# Designing a minibinder for a pentapeptide repeat protein

The target is a pentapeptide repeat-containing protein from Oscillatoriales, possibly a single domain of it.

Target sequence: MPSYKEHIVAASELLQRYAAGERKFEQAYLSGANLQGAVLHGIDLEESILTGANLKGADLRGADLSWVDLSQADLSGADLRGACLTRADLNQTNLSRANLLKADLSLTDLSSTNLSEATMPDGKLHQS

Starting binder sequence: MKKIDELEVDVIRKPKGKLFVIISRYYYKNGERVEEDNVFDDKDFDDFESVKKYLEEYFKNLQ

This is the structural model for those sequences.
């Protein structure tokens, strides 16, 4: 049987494999993917490309999103409690109303990130 | 302080093996379930035994 590395390139494949119990999806290729409302808690998406993805209202509790490209993604209303976003690219990312309690935002640049009404890692509501 | 009518405990295994515990607290107001906004008990743990000990102590202190 040949052994090979595959990168996931479709939201539907990701969701089917996640529902089957898979959690390791490092370096996935999900630019523009529609993952609105997806149940993805504890998923490993380390080093994945999610540029412009729709993650509105997704459950990403405890996810590994370190080194992920989330530029221009919509994570509004997402549950990111305990997620690791270390070194994530959050340029022009919508995190309005997201729950980031205990999330790790180390080494991220939030200067162009929409954090309106987000719950920040310390539990305080972001005020702009 | 509001009376807590329900507790939900979620245990999520993170990719690096830590266990993340979320305790959500609810009370009923006019027949609707309302989440308590001002209490955060979410923590990382190394194993299920540590989670068990934490939850046992948490419930003892609720009274």
């Amino acid at each position: 049987m040949p052994s090979y590395k595959e990168h996931i390139v479709a939201a539907s494949e990701l969701l089917q494999r996640y529902a089957a119990g898979e959690r390791k999806f490092e370096q996935a290729y999900l630019s523009g993917a529609n993952l609105q409302g997806a149940v993805l808690h504890g998923i490993d998406l380390e080093e994945s490309i999610l540029t412009g993805a729709n993650l509105k209202g997704a459950d990403l509790r405890g996810a590994d999103l370190s080194w992920v490209d989330l530029s221009q993604a919509d994570l509004s209303g997402a549950d990111l409690r305990g997620a690791c976003l270390t070194r994530a690219d959050l340029n022009q990312t919508n995190l309005s109303r997201a729950n980031l309690l205990k999330a790790d935002l180390s080494l991220t640049d939030l200067s162009s990130t929409n954090l309106s009404e987000a719950t920040m890692p310390d539990g305080k509501l972001h005020q702009s | 302080m509001k009376k807590i009518d329900e507790l939900e405990v979620d245990v999520i295994r993170k990719p690096k093996g830590k266990l993340f515990v979320i305790i959500s607290r609810y009370y009923y107001k006019n027949g609707e379930r309302v989440e308590e906004d001002n209490v955060f008990d979410d923590k990382d743990f190394d194993d299920f035994e540590s989670v068990k000990k934490y939850l046992e102590e948490y419930f003892k202190n609720l009274q």

All structures and binding changes here are computed predictions, not laboratory measurements.

## 1. I12S, I22F and D42Q

Binder I12, on strand 1, packs against target H41 and R61. I22, on strand 2, meets target R61 and R81, while D42, on strand 3, makes a backbone hydrogen bond to target K102.

The variant is predicted to underperform the starting binder, which remains the working design. It finds no reliable binding position. Shrinking one hydrophobic side chain and enlarging another may spoil the fit around R61.

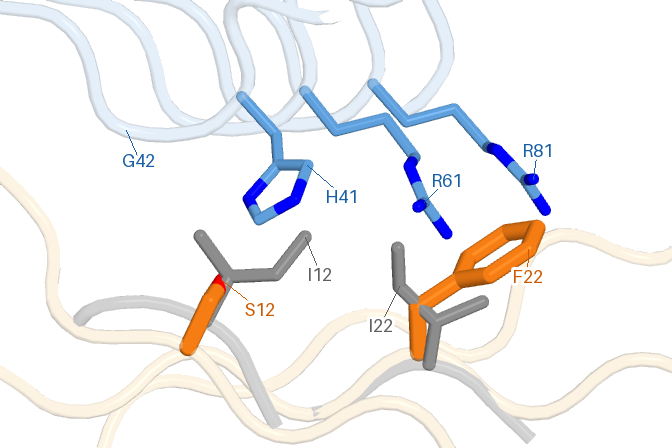
Binder edits I22F and I12S near target H41, R61 and R81, with old side chains gray, new ones orange and target residues blue. In every panel, a dashed line is a polar contact in that particular model; the description keeps to bonds found in a majority of the models.

## 2. S24D, F40Q and D42V

Binder S24, on strand 2, only grazes target R81. On strand 3, F40 rests on target L101 and G123, and D42 has its backbone bond to target K102.

Predicted binding goes up, and this becomes the working design. D24 forms a salt bridge with R81. Q40 hydrogen-bonds to R81 and target N99 while still touching L101. V42 packs on L101 and K102, although the backbone bond goes and binder F20 leaves K102. Polar partners for the arginine and a nonpolar one for the leucine plausibly help, but no single edit can take the credit.

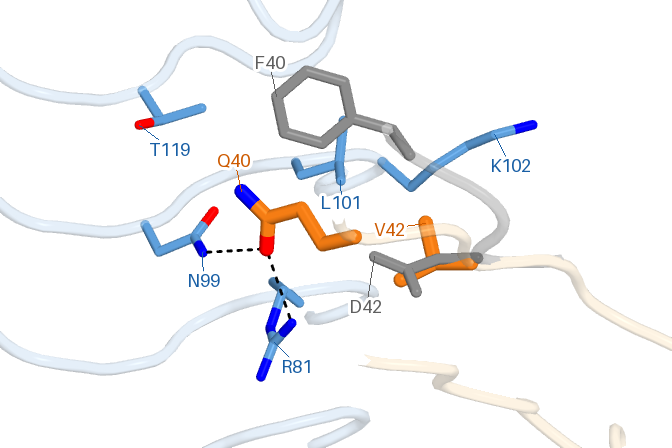
Binder edits F40Q and D42V with target R81, N99, L101 and K102.

## 3. P15E, K16Y and F20Y

In the loop after strand 1, binder P15 sits against target G42, D44 and D64, and K16 forms salt bridges with target E46 and D64. Binder F20, on strand 2, covers target R81 and G82.

The variant shows a large loss of predicted affinity and is set aside. Its placement is uncertain, but replacing a rigid proline with glutamate could loosen the loop and put negative charge against the target's aspartates.

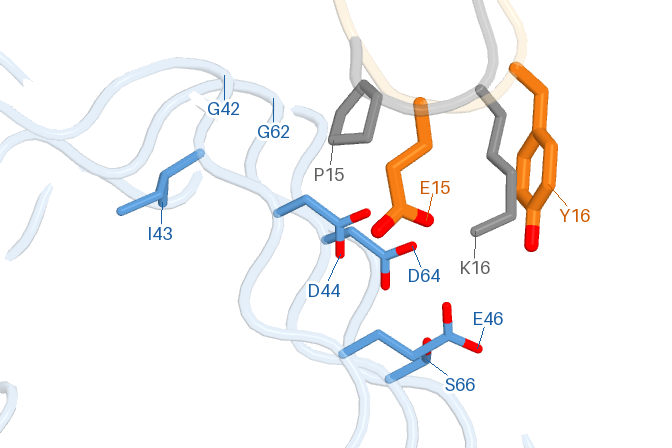
Binder edits P15E and K16Y with target G42, D44, E46 and D64.

## 4. R13E, K16E and Q40L

Binder R13, on strand 1, brushes target G42, and K16 pairs with target E46 and D64. Binder Q40 bonds to target R81 and N99 and touches L101.

Together these edits greatly worsen predicted binding, so they are dropped. No dependable complex emerges. Leucine cannot make glutamine's side-chain hydrogen bonds, which may matter, but the charge reversals prevent a clean attribution.

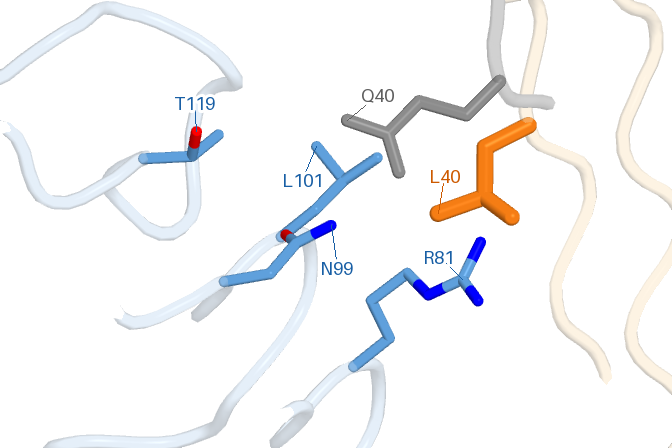
Binder edit Q40L with target R81, N99 and L101.

## 5. F20H, I22Q and D24W

All three positions lie on binder strand 2. F20 contacts target R81 and G82, I22 contacts target R61, and D24 pairs with R81.

The modelled effect is strongly detrimental, and the working design stands. The variant cannot be placed with confidence. It plausibly suffers from making the packing residues more polar while replacing an arginine's acidic partner with a bulky ring.

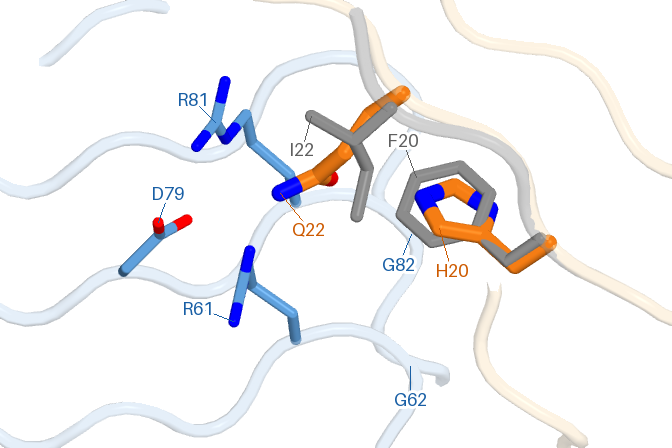
Binder edits F20H and I22Q with target R61, R81 and G82.

## 6. F20L

Binder F20 lies against target R81 and G82.

With leucine introduced, predicted affinity rises, and the edit is carried forward. L20 packs on target R61 and G82, and binder I22 regains contact with R81, though binder K14 stops packing on G82. This edit stands alone, so the gain belongs to it. A smaller, flexible hydrophobic side chain probably fits better among the arginines, whose carbon stems offer a surface for packing.

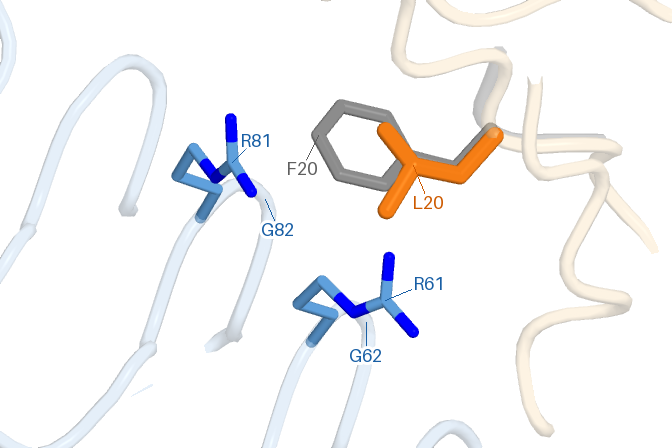
Binder edit F20L with target R61, G62, R81 and G82.

## 7. K16N, I22Q and V42L

Binder K16 pairs with target E46 and D64, I22 packs on target R61 and R81, and V42 touches target R81, L101 and K102.

The variant is predicted to fall far short of the working design and is discarded. N16 has no lasting contact, and Q22 trades packing for a hydrogen bond to R61. L42 keeps valine's partners and adds a backbone bond to K102. Elsewhere in the binder, D10 stops packing on R61, L20 leaves target G82, and Q40 loses its bond to R81. The new hydrogen bonds apparently cannot repay this wider disruption.

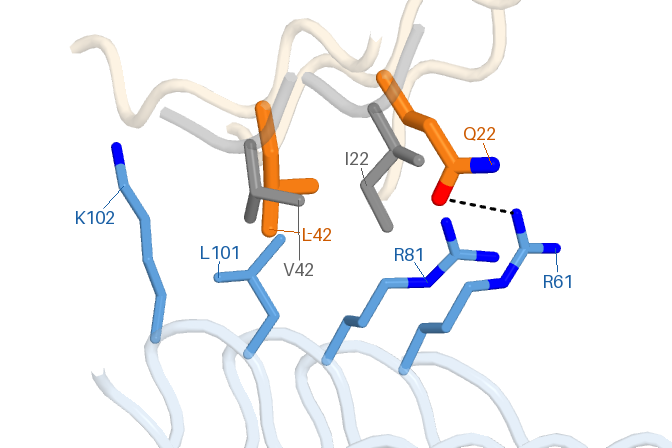
Binder edits V42L and I22Q with target R61, R81, L101 and K102.

## 8. D44E

The binder's own D44, on strand 3, has no persistent contact with the target.

Predicted binding stays about the same, and the edit is not kept. The longer glutamate just reaches target G82. Preserving the charge at a peripheral position probably changes too little to matter.

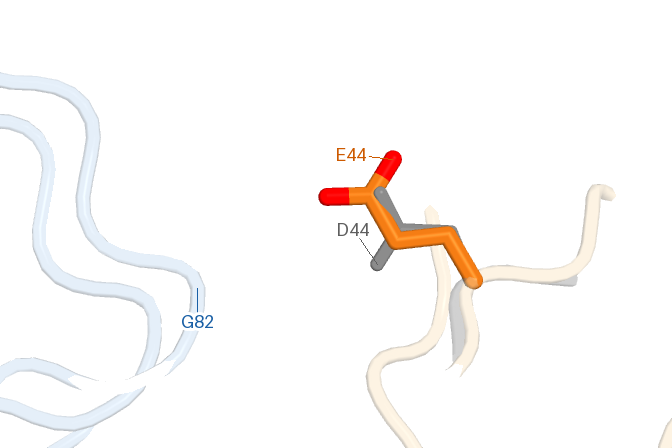
Binder edit D44E with target G82.

## 9. L20I

Binder L20 packs against target R61 and G82.

The variant shows a loss of predicted affinity, so leucine stays. I20 keeps G82 but loses R61, and a new salt bridge from binder K16 to target D44 does not compensate. Isoleucine is the same size as leucine but branches nearer the backbone, which suggests that shape matters here as well as hydrophobicity.

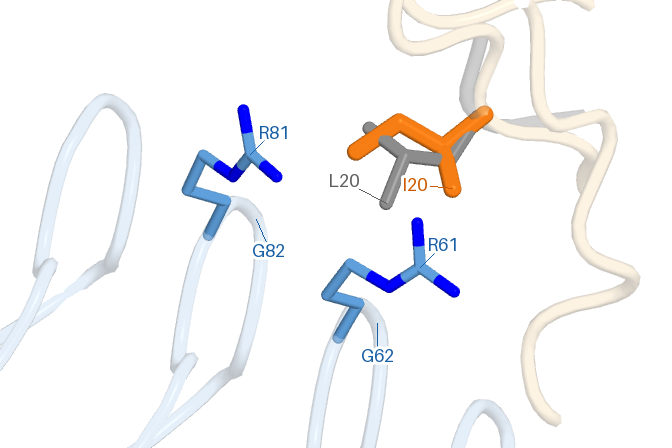
Binder edit L20I with target R61, R81 and G82.

## 10. I12L, K14E and L20F

Binder I12 contacts target H41 and R61. K14, also on strand 1, packs on target G62 and hydrogen-bonds to the backbone of target G82. Binder L20 touches R61 and G82.

This combination sharply worsens predicted binding and is rejected. It yields no trustworthy arrangement. Restoring phenylalanine undoes an isolated gain, and glutamate cannot donate lysine's hydrogen bond, so both may contribute.

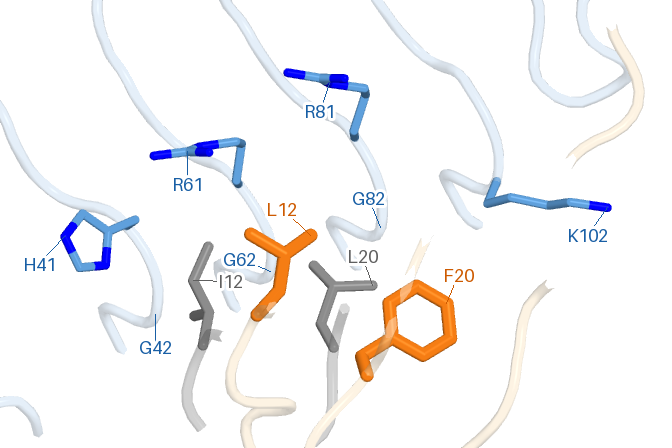
Binder edits L20F and I12L with target H41, R61, R81 and G82.

## 11. D10W, I12L and K14L

Along binder strand 1, D10 packs on target R61 and forms a salt bridge with it. I12 touches target H41 and R61, and K14 engages target G62 and G82.

The computed effect is severely detrimental, and the edits are dropped. W10 still packs on R61, L12 on H41 and R61, and L14 on G62, but the salt bridge and the bond to G82 vanish. Binder L20 also loses R61, and Q40 loses target L101 and its bond to target R81. Hydrophobic contact seems a poor substitute for this strand's polar interactions.

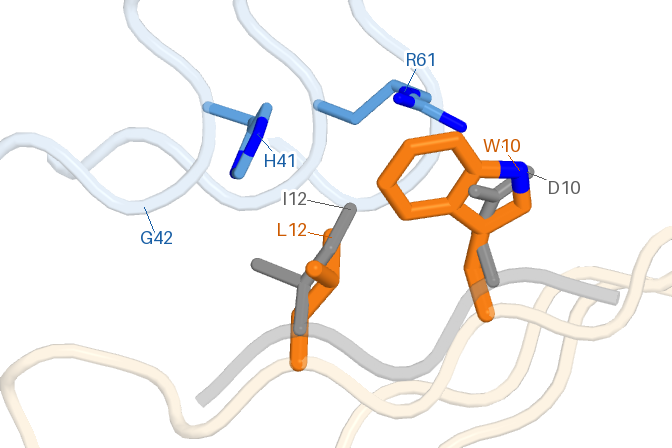
Binder edits I12L and D10W with target H41, G42 and R61.

## 12. D10N, L20E and D24V

Binder D10 and D24 pair with target R61 and R81 respectively, while L20 packs on R61 and target G82.

With these edits, predicted affinity falls steeply, and the working design is retained. No convincing complex forms. The likely difficulty is that both arginines lose their acidic partners while a charge enters a hydrophobic packing site.

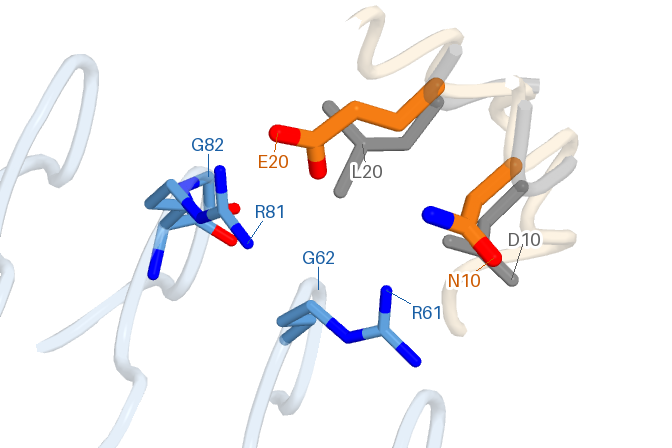
Binder edits L20E and D10N with target R61, R81 and G82.

## 13. L20F, I22V and D24S

On binder strand 2, L20 touches target R61 and G82, I22 packs on R61 and target R81, and D24 pairs with R81.

The variant is predicted to do much worse than the working design and is not adopted. F20 packs on R81 and G82, V22 scarcely reaches either arginine, and S24 makes no stable contact. Binder K14 gains packing on G82, but Q40 loses target N99 and L101. Shortening the side chains at 22 and 24 probably loosens the hold on the arginines.

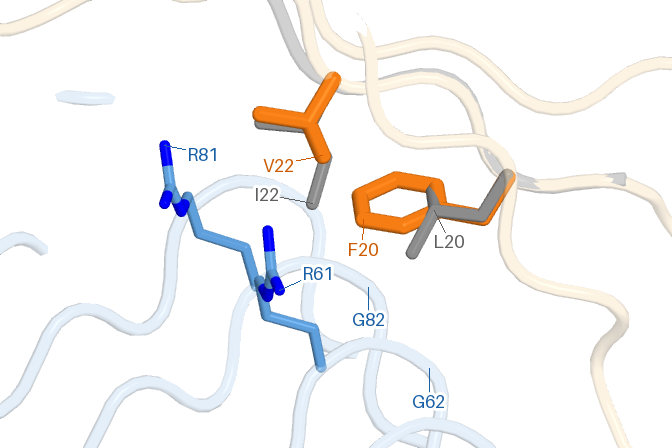
Binder edits L20F and I22V with target R61, R81 and G82.

## 14. E8K, K16D and K43N

Binder E8, on strand 1, and K43, on strand 3, make no sustained target contact. Binder K16 forms salt bridges with target E46 and D64.

Predicted binding goes up, and all three edits enter the working design. K8 and D16 have no lasting contacts, and N43 skims target K102. Binder V42 gains a backbone bond to K102, while K14 loses its bond to target G82. These contacts do not readily explain the gain. They do show that the K16 salt bridges and the K14 bond are dispensable in this variant, so losing them need not explain earlier setbacks.

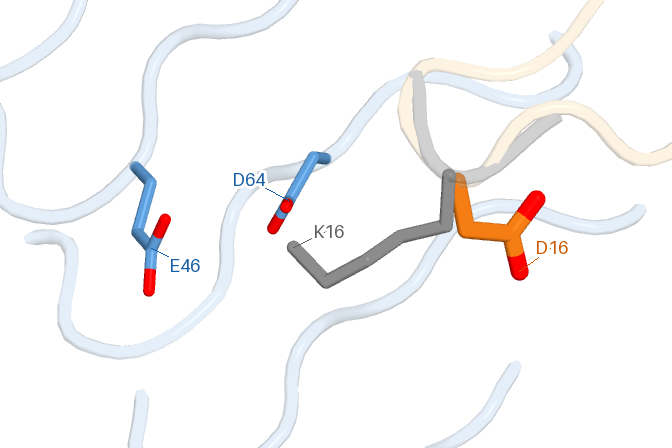
Binder edit K16D with target E46 and D64.

## 15. D10A, K14H and P15D

Binder D10 pairs with target R61, K14 rests on target G62, and P15 packs on target G42, D44 and D64.

The variant shows a large loss of predicted affinity and is set aside. Its position on the target is unresolved. Alanine cannot form the salt bridge, and aspartate at 15 may be repelled by the target's acidic patch.

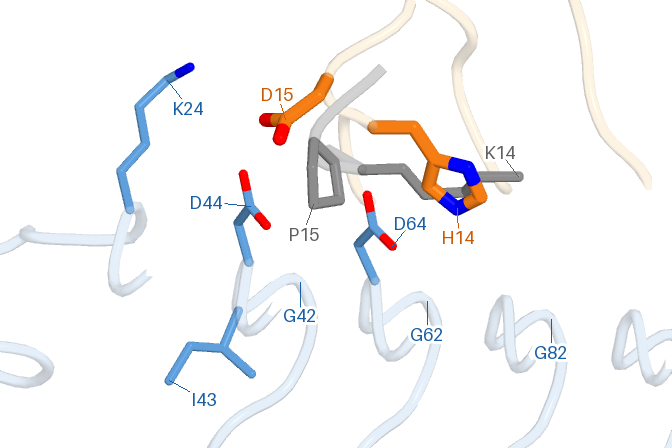
Binder edits P15D and K14H with target G42, D44, G62 and D64.

## 16. Q40Y

Binder Q40 hydrogen-bonds to target R81 and N99 and packs on target L101.

Tyrosine worsens predicted binding, so glutamine stays. Y40 only brushes R81 and L101, and the hydrogen bonds disappear. The site appears to prefer a flexible amide to a rigid ring, consistent with the earlier gain that included F40Q.

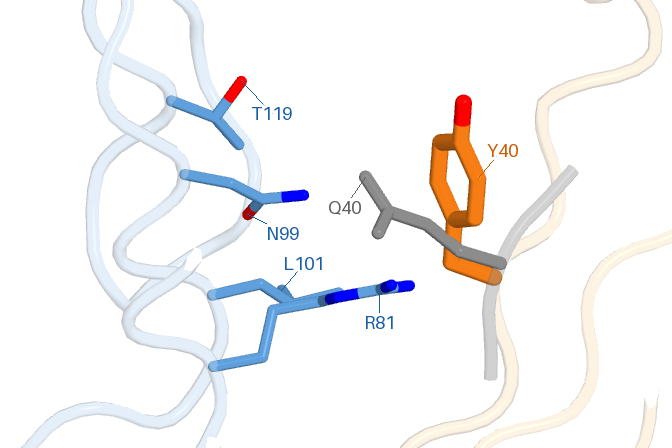
Binder edit Q40Y with target R81, N99 and L101.

## What this target wants from a binder

The best design is variant 14, carrying E8K, K16D, F20L, S24D, F40Q, D42V and K43N. It is predicted to bind far better than the starting binder, with a confidently modelled interface.

Final binder sequence: MKKIDELKVDVIRKPDGKLLVIIDRYYYKNGERVEEDNVQDVNDFDDFESVKKYLEEYFKNLQ

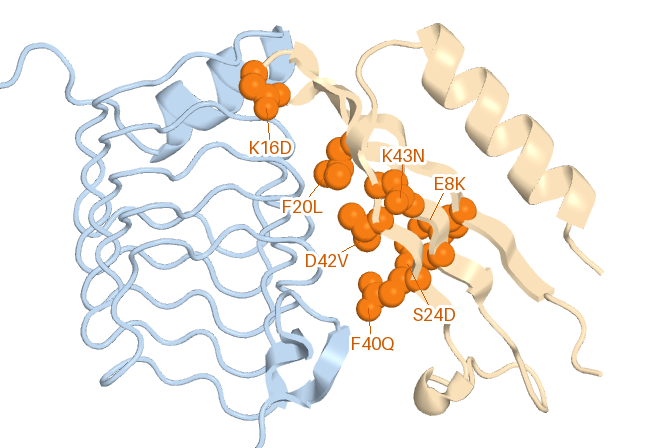
The final complex, with the target pale blue, the binder pale orange and side chains that differ from the start as orange spheres.

The predictions favor a binder that surrounds target R61 and R81 with both charge and packing. Binder D10 and D24 supply the salt bridges, while medium-sized hydrophobic side chains at 12, 20 and 22 pack against the arginines and neighboring H41 and G82. On one flank, binder Q40 offers an amide to R81 and target N99, and V42 lies against target L101 and K102. On the other, binder K14 and P15 fit against the target loops around G62, G42 and D64. Position 16 needs no positive charge.

The clearest preferences, isolated by single edits, are leucine over phenylalanine or isoleucine at 20, and glutamine over tyrosine at 40. With less certainty, since these edits came in groups, the predictions argue against removing the aspartates at 10 and 24, making the hydrophobic positions polar, or replacing P15 with an acidic residue.